# Nanobody mutations at the surface of an antitoxin domain

The binder covers a largely helical surface of an antitoxin Xre/MbcA/ParS-like toxin-binding domain-containing protein from Eubacteriales. This surface combines hydrophobic side chains, charged groups and the target's C-terminal tail.

Target sequence: MDMLEFFLNEYEEEAWNRFASCFEDVNIQINGVPQEIVNVIFNILGDNTGYDWLHKSLHKFDGKSAIELLKTKKGEKALKAFIMRLPN

Starting nanobody (VHH): QVKLQESGGGLVQPGESLTLSCAVSVRISSITMIGWYRQAPGKQREMVASIFKNGFTLYLDSVKGRFTVSRDNTKNTVKLQMNSLKPEDTAIYYCNALHKGSGRYEHYWGQGTQVTVSS

Backbone model:
């Protein structure tokens, strides 16, 4: 099964919006990463680990990183669905 | 530290129902996300159903319509109502909580409870 298509099919926009609203804004911006994703990841993992996580190769996505997935709308949706289901 | 205790697992026949319960050692209203994961032999652990602090629920597609997650703030528990059980639902079911005490967000796990649906 293609994991990108699996998580894309699991994605629900309202689910993400309600999930992301549980996390406080952080005063850190990462180029190419929507602030709502930065807020979630940095609250859960902390500044250093969160930055590293965004650049880490993800086995479930054929070695693509979160930043690489974010280059497309399908990749962004799949990433959001994946984040909501951590830890995997 | 958050302690989680699952109960309610057992052996049932296809089409029957079970209710799992997770007792939580901190006020459940303070937990950001709490829910249920399962792991069948030889398979990776997967999220089944979760409930968020703001009341939102999230389900694995294959269980939508059959499973319902809920919380009871008075009893300080989270429940998973599992209806129309199928053999593919056989797994160890774990309670998991995402909680920020006074420090960082952390995930906490229970010990798991076995659900077996006879084939």
């Amino acid at each position: 099964m293609d994991m990108l298509e699996f998580f894309l099919n699991e994605y629900e926009e309202e689910a993400w919006n309600r999930f992301a609203s549980c996390f406080e804004d952080v005063n850190i911006q990462i180029n190419g990463v929507p602030q709502e994703i930065v807020n979630v990841i940095f609250n859960i993992l902390g500044d250093n680990t969160g930055y590293d996580w965004l650049h880490k190769s993800l086995h479930k996505f054929d070695g693509k990183s979160a930043i690489e997935l974010l280059k497309t709308k399908k990749g962004e949706k799949a990433l959001k669905a994946f984040i909501m289901r951590l830890p995997n | 530290q958050v302690k989680l205790q699952e109960s309610g697992g057992g052996l049932v026949q296809p089409g029957e129902s079970l209710t799992l319960s997770c007792a939580v050692s901190v006020r459940i209203s303070s937990i950001t996300m709490i829910g249920w994961y399962r792991q069948a032999p030889g398979k990776q652990r997967e999220m089944v159903a979760s409930i968020f602090k703001n009341g939102f629920t999230l389900y694995l597609d294959s269980v939508k319509g059959r499973f319902t997650v809920s919380r009871d703030n008075t009893k300080n528990t989270v429940k998973l109502q599992m209806n129309s059980l199928k053999p593919e639902d056989t797994a160890i079911y774990y309670c998991n909580a995402l909680h920020k005490g006074s420090g960082r967000y952390e995930h906490y796990w229970g010990q798991g409870t076995q659900v077996t649906v006879s084939s």

All structures and outcomes here are computed, and none has been measured. Residues are numbered sequentially along each chain, not by an antibody convention. Mutations are always in the binder, and each variant is compared with the template, the best design up to that point.

At the start, the binder's CDR2 lies along target A15, R18 and F19 and reaches M84 and R85. CDR1 meets target F23, and CDR3 covers F23, N43, I44 and P87. Framework residues touch the target's tail and several of its charged side chains.

## CDR2 and CDR3 against the hydrophobic surface

Y59D/Y105I comes out behind in the prediction. In the template, binder Y59 only grazes target E10 and R85, while Y105 rests against target F23, N43 and I44. The variant cannot be placed reliably on the target. Losing the broad ring at 105 could be responsible, as could adding an acid near target E10.

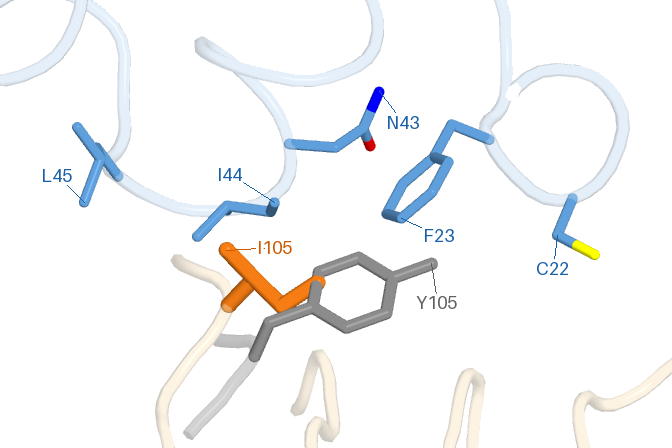
Y105I beside target F23, N43 and I44, with the old side chain in gray, the new one in orange and target residues in blue. Throughout, dashed lines are the polar contacts of just the one model drawn; the text goes by what most predictions agree on, which may be fewer bonds.

With L58M/L98V, computed binding goes down. Binder L58 lies against target M84 and R85, and L98 against target I44, but the variant has no dependable bound position. Both mutations preserve hydrophobic character, which suggests that shape or reach matters at one or both sites.

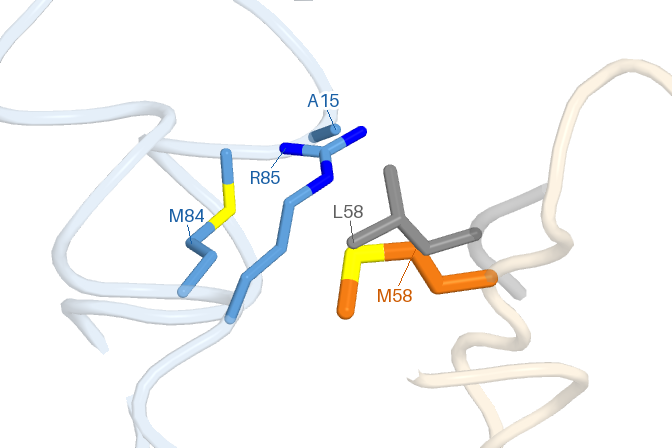
L58M near target A15, M84 and R85.

H107F gives a predicted gain and becomes the template. The histidine touches only target P87, whereas phenylalanine also reaches I44 and L86, and binder N96 now meets P87 too. The larger, nonpolar ring probably fits better among these hydrophobic side chains.

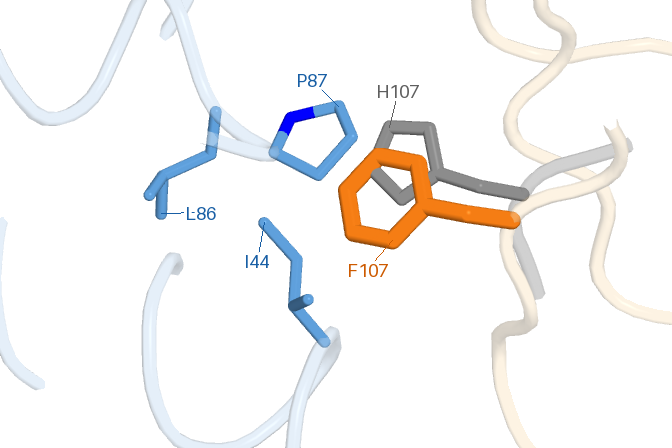
H107F among target I44, L86 and P87.

G55W/Y105A produces a large predicted loss. Binder G55 has no persistent target contact, while Y105 covers target F23, N43 and I44. The modelled placement becomes uncertain. Alanine gives up most of that covering surface, but tryptophan may also strain a CDR2 turn that relies on glycine's flexibility.

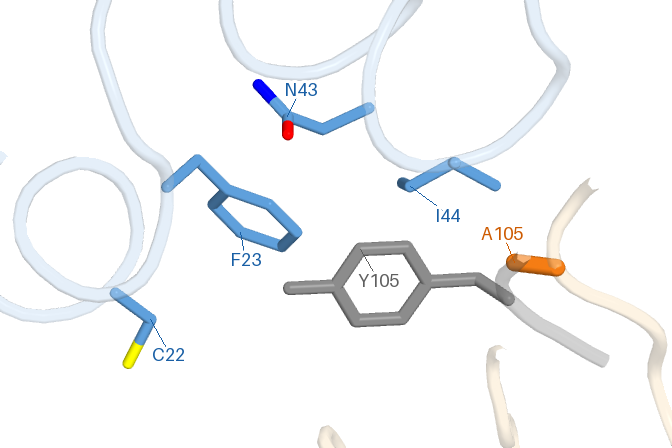
Y105A facing target C22, F23, N43 and I44.

L58S lowers computed binding. The template's leucine touches target M84, and with serine no reliable complex emerges. Because this mutation stands alone, it suggests that a small polar group cannot replace the hydrophobic bulk at binder position 58.

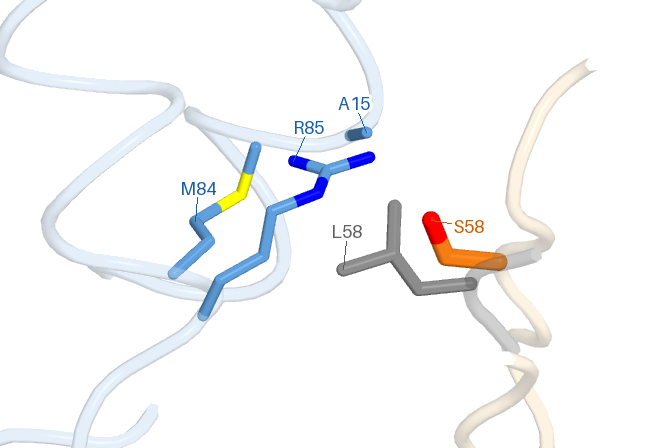
L58S beside target M84 and R85.

F56L/Y105T falls far behind in the prediction. It removes binder rings that lie against target A15 and R18 (F56) and against F23, N43 and I44 (Y105). The variant's placement is again unresolved. Smaller side chains plausibly cover these patches less well, although their separate effects are unknown.

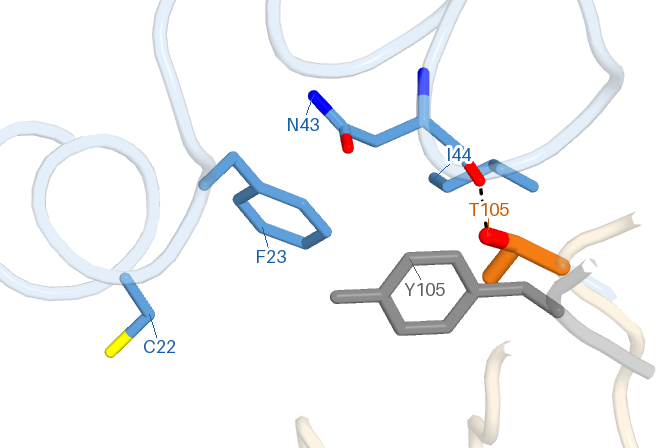
Y105T near target F23, N43 and I44.

## The F19 region and the target's tail

M33K/E106S brings a large predicted gain and is carried forward. Binder M33 only brushes target L86, whereas K33 lies against target F19 and hydrogen-bonds to the L86 backbone. Lysine suits such a site because it has a nonpolar stem and a hydrogen-bond donor at its tip. Binder F52 also gains contact with target R18, while binder R104 loses its bond to the target L45 backbone. Position 106 makes no lasting contact in either form. The lysine is the more visible explanation, but neither mutation is tested alone.

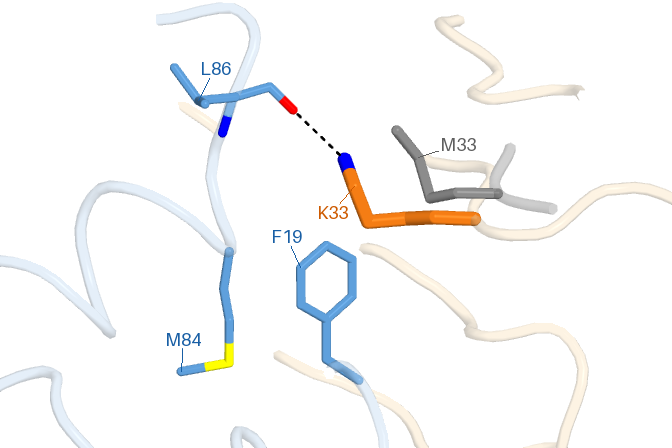
M33K beside target F19, M84 and L86.

Computed binding drops sharply with F52A/N54Q. Binder F52 sits against target R18 and F19, and alanine reaches neither. Binder N54 touches R18 and bonds to its backbone, while the longer glutamine bonds to target S21 instead. Binder F56 gains target F19 but loses E14. The rearrangement apparently fails to make up for the lost contacts around R18.

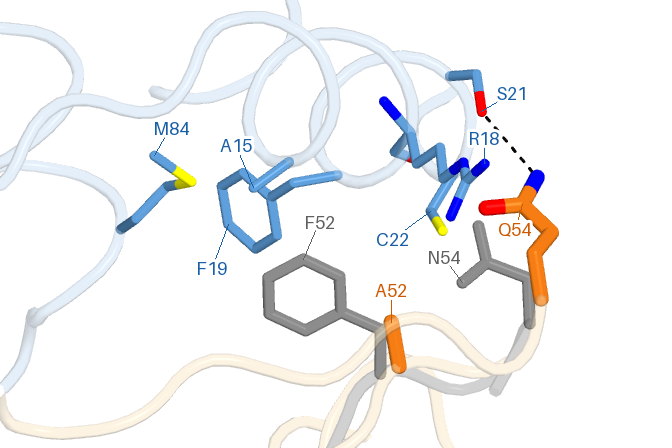
F52A/N54Q along target R18, F19 and S21.

Y105M is a predicted loss. Methionine still touches target F23, N43 and I44, and binder K100 gains a salt bridge to target E24. However, binder F52, F56 and L58 lose their contacts with target R18, E14 and M84, respectively. A rigid ring at 105 may seat the whole binder better than a flexible chain does.

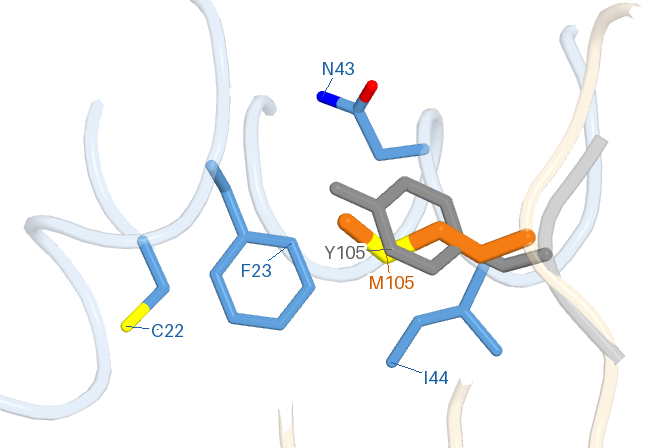
Y105M against target F23, N43 and I44.

F107R comes out far behind in the prediction. The phenylalanine nestles among target I44, L86 and P87, and with arginine the binder has no trustworthy placement. Burying a charge in this nonpolar patch is probably costly, consistent with the preference for phenylalanine over histidine.

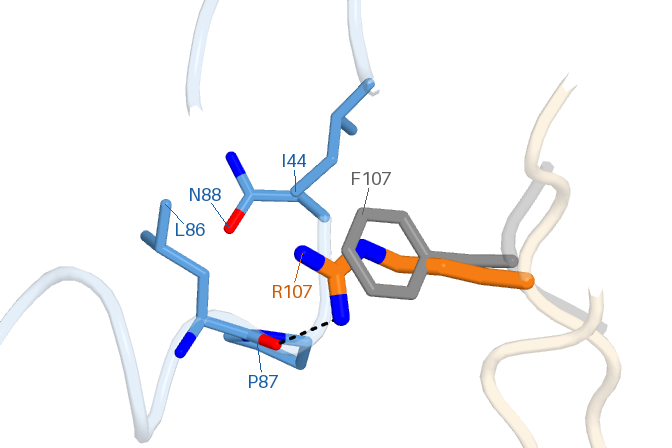
F107R near target I44, L86, P87 and N88.

For K33N/F56H, the predicted loss is large. Asparagine only skims target F19 and lacks the lysine's bond to the L86 backbone, probably because it is too short. Histidine keeps the contacts of binder F56 with target E14, A15 and R18. Binder Y37 loses its contacts with target R85 and P87, and F52 with R18, although the salt bridge from binder K100 to target E24 appears. The contacts point toward position 33 without clearing the histidine.

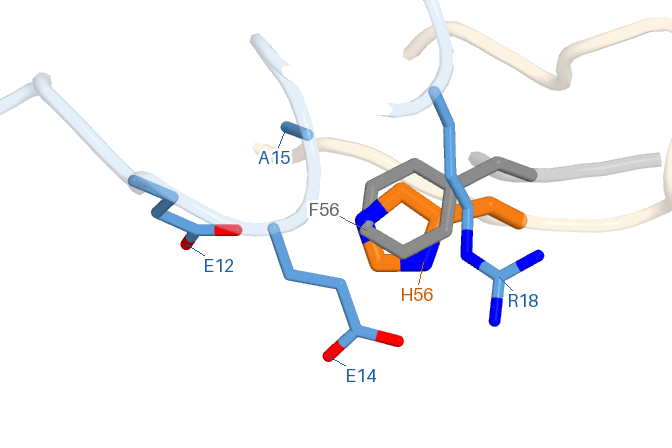
F56H alongside target E14, A15 and R18.

F56Q reduces computed binding. Of target E14, A15 and R18, glutamine retains only A15. Binder F52 trades target R18 for M84, binder K33 leaves target F19, and the hydrogen bond from binder Q44 to target K60 disappears. A flat ring seems better suited to lying along the nonpolar stems of these charged helix residues.

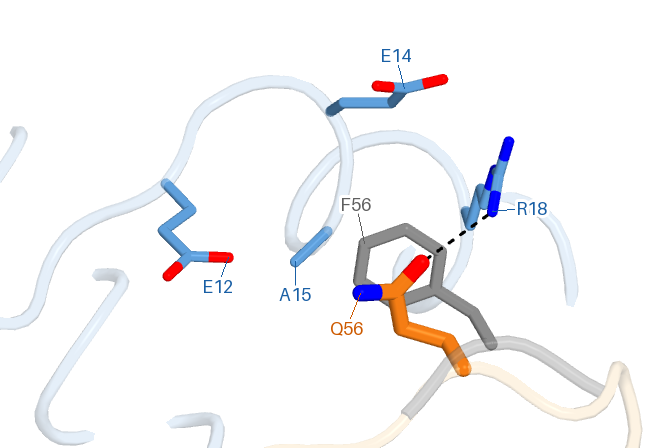
F56Q near target E14, A15 and R18.

K33P sends computed binding far down. Proline has no persistent target contact, so both the contact with target F19 and the bond to the L86 backbone vanish. Binder F52 also loses target R18. This supports a role for lysine's reach and donor group, though proline may additionally distort the binder's backbone.

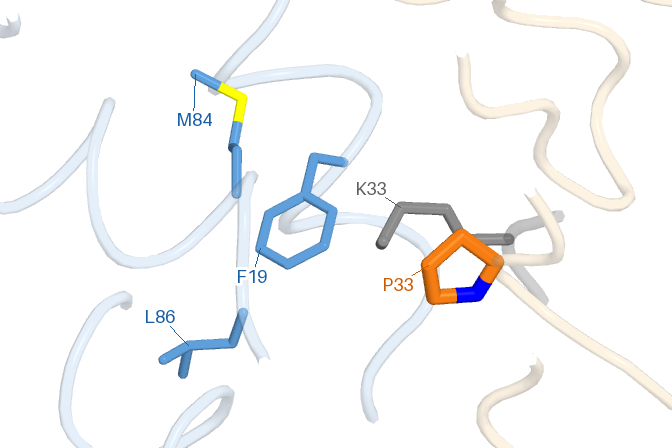
K33P facing target F19, M84 and L86.

N96T also gives a large predicted loss. Both asparagine and threonine touch target P87, so the local contact does not explain it. Elsewhere, binder K33 gains a bond to the target M84 backbone but leaves F19, while binder F52 and F56 lose target R18 and E14. The branched threonine may shift neighbouring binder side chains.

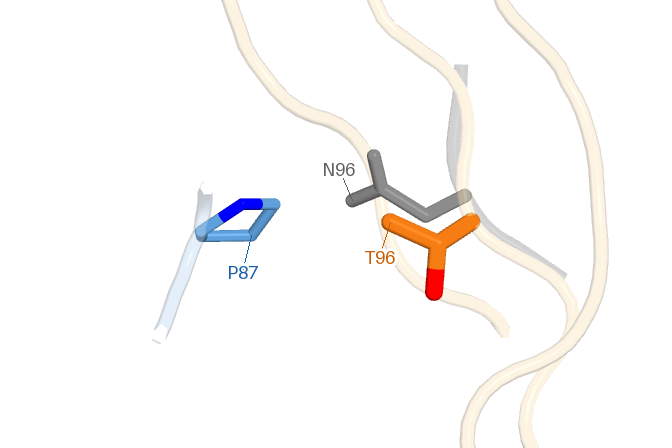
N96T next to target P87.

## CDR1 and CDR2 loops and adjoining contacts

I28V/T57P comes out far ahead in the prediction and becomes the template. Neither position holds a steady target contact before or after, and binder L98 loses a contact with target F23. The contacts therefore do not account for the gain. Proline might stiffen CDR2 in a useful shape, or valine might settle CDR1, but the two effects are not separated.

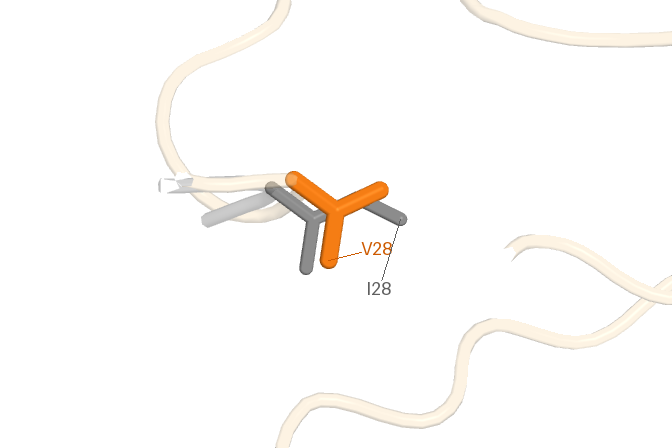
I28V, with no target residue close enough to be drawn.

With L58E/Y59W, computed binding falls steeply. Glutamate keeps the leucine's contact with target M84 and forms a salt bridge with R85. Tryptophan, like tyrosine, only grazes target E10 and R85. Binder K33, F52 and Y105 gain contacts with target M84 or C22, but T32, K33 and F52 lose target F23, F19 and A15, respectively. The salt bridge does not rescue the pair, perhaps because of the cost of burying an acid or accommodating the larger ring.

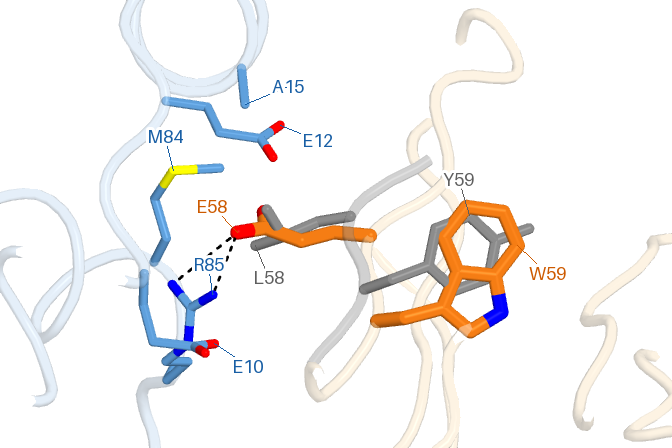
L58E/Y59W near target E10, M84 and R85.

F52L/N54D leaves computed binding about level, and the template stays. Leucine keeps target R18 and F19 while exchanging A15 for M84. Aspartate replaces the asparagine's hydrogen bonds to target R18 with a salt bridge to the same residue, and binder Y37 gains contact with target R85. Unlike F52A/N54Q, this pair preserves hydrophobic bulk and a polar link to R18, which may explain the tolerance.

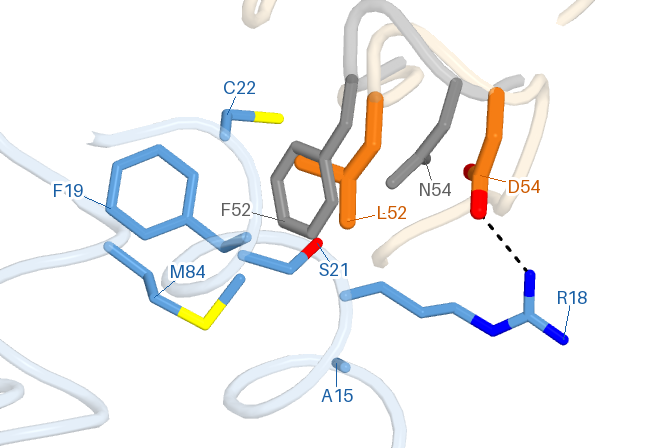
F52L/N54D beside target R18, F19 and M84.

L58I/Y105F is roughly even in the prediction and is not adopted. Isoleucine keeps target M84 but not R85, while phenylalanine preserves the tyrosine's contacts with target F23, N43 and I44. Binder F52 gains target M84, and the backbone of binder N54 loses a bond to target R18. In this pairing, the hydroxyl at 105 appears dispensable.

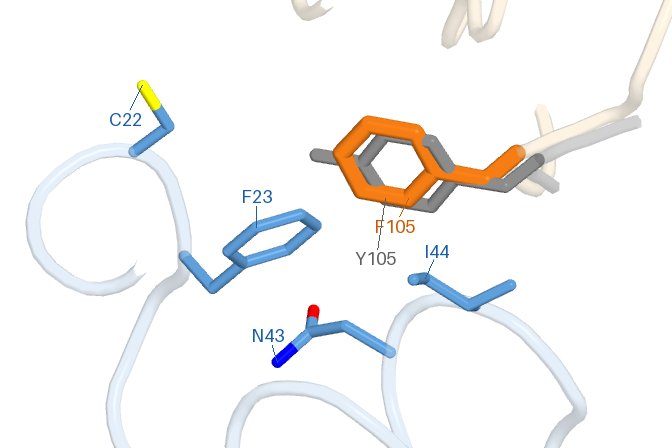
Y105F against target F23, N43 and I44.

## The final interface

The best design carries I28V/M33K/T57P/E106S/H107F. It comes out far ahead of the starting nanobody in the prediction, and its interface is modelled with confidence.

Final sequence: QVKLQESGGGLVQPGESLTLSCAVSVRVSSITKIGWYRQAPGKQREMVASIFKNGFPLYLDSVKGRFTVSRDNTKNTVKLQMNSLKPEDTAIYYCNALHKGSGRYSFYWGQGTQVTVSS

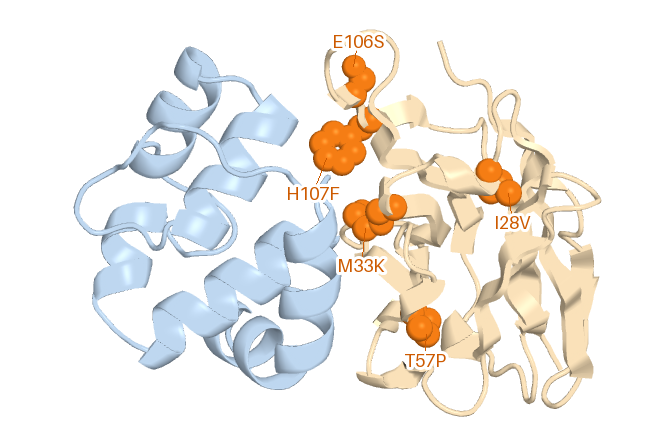
The final complex, with the target in pale blue, the binder in pale orange and the side chains that differ from the start as orange spheres.

The predictions favor aromatic rings at several binder positions: phenylalanine at 107 against target I44, L86 and P87, tyrosine or phenylalanine at 105 against F23, N43 and I44, and phenylalanine at 56 along E14, A15 and R18. Binder positions 52 and 58 appear to need substantial hydrophobic side chains, with phenylalanine or leucine near target F19 and leucine or isoleucine near M84.

Among polar residues, the predictions favor lysine at binder position 33, spanning target F19 and the L86 backbone, asparagine or aspartate at 54 beside target R18, and asparagine at 96. The leucine, isoleucine and aspartate alternatives at 52, 58 and 54, like phenylalanine at 105, are supported only in their tested pairs. Binder V28, P57 and S106 are worth retaining, although their individual contributions are unknown. Framework contacts from binder Y37, Q44, M47, K64 and W109 persist but are untested.

The predictions weigh against charge at binder position 107, nonaromatic residues at 56 or 105, a small polar residue at 58, short side chains at 33 and threonine at 96. They also give little reason to trade hydrophobic coverage of this target for a new salt bridge.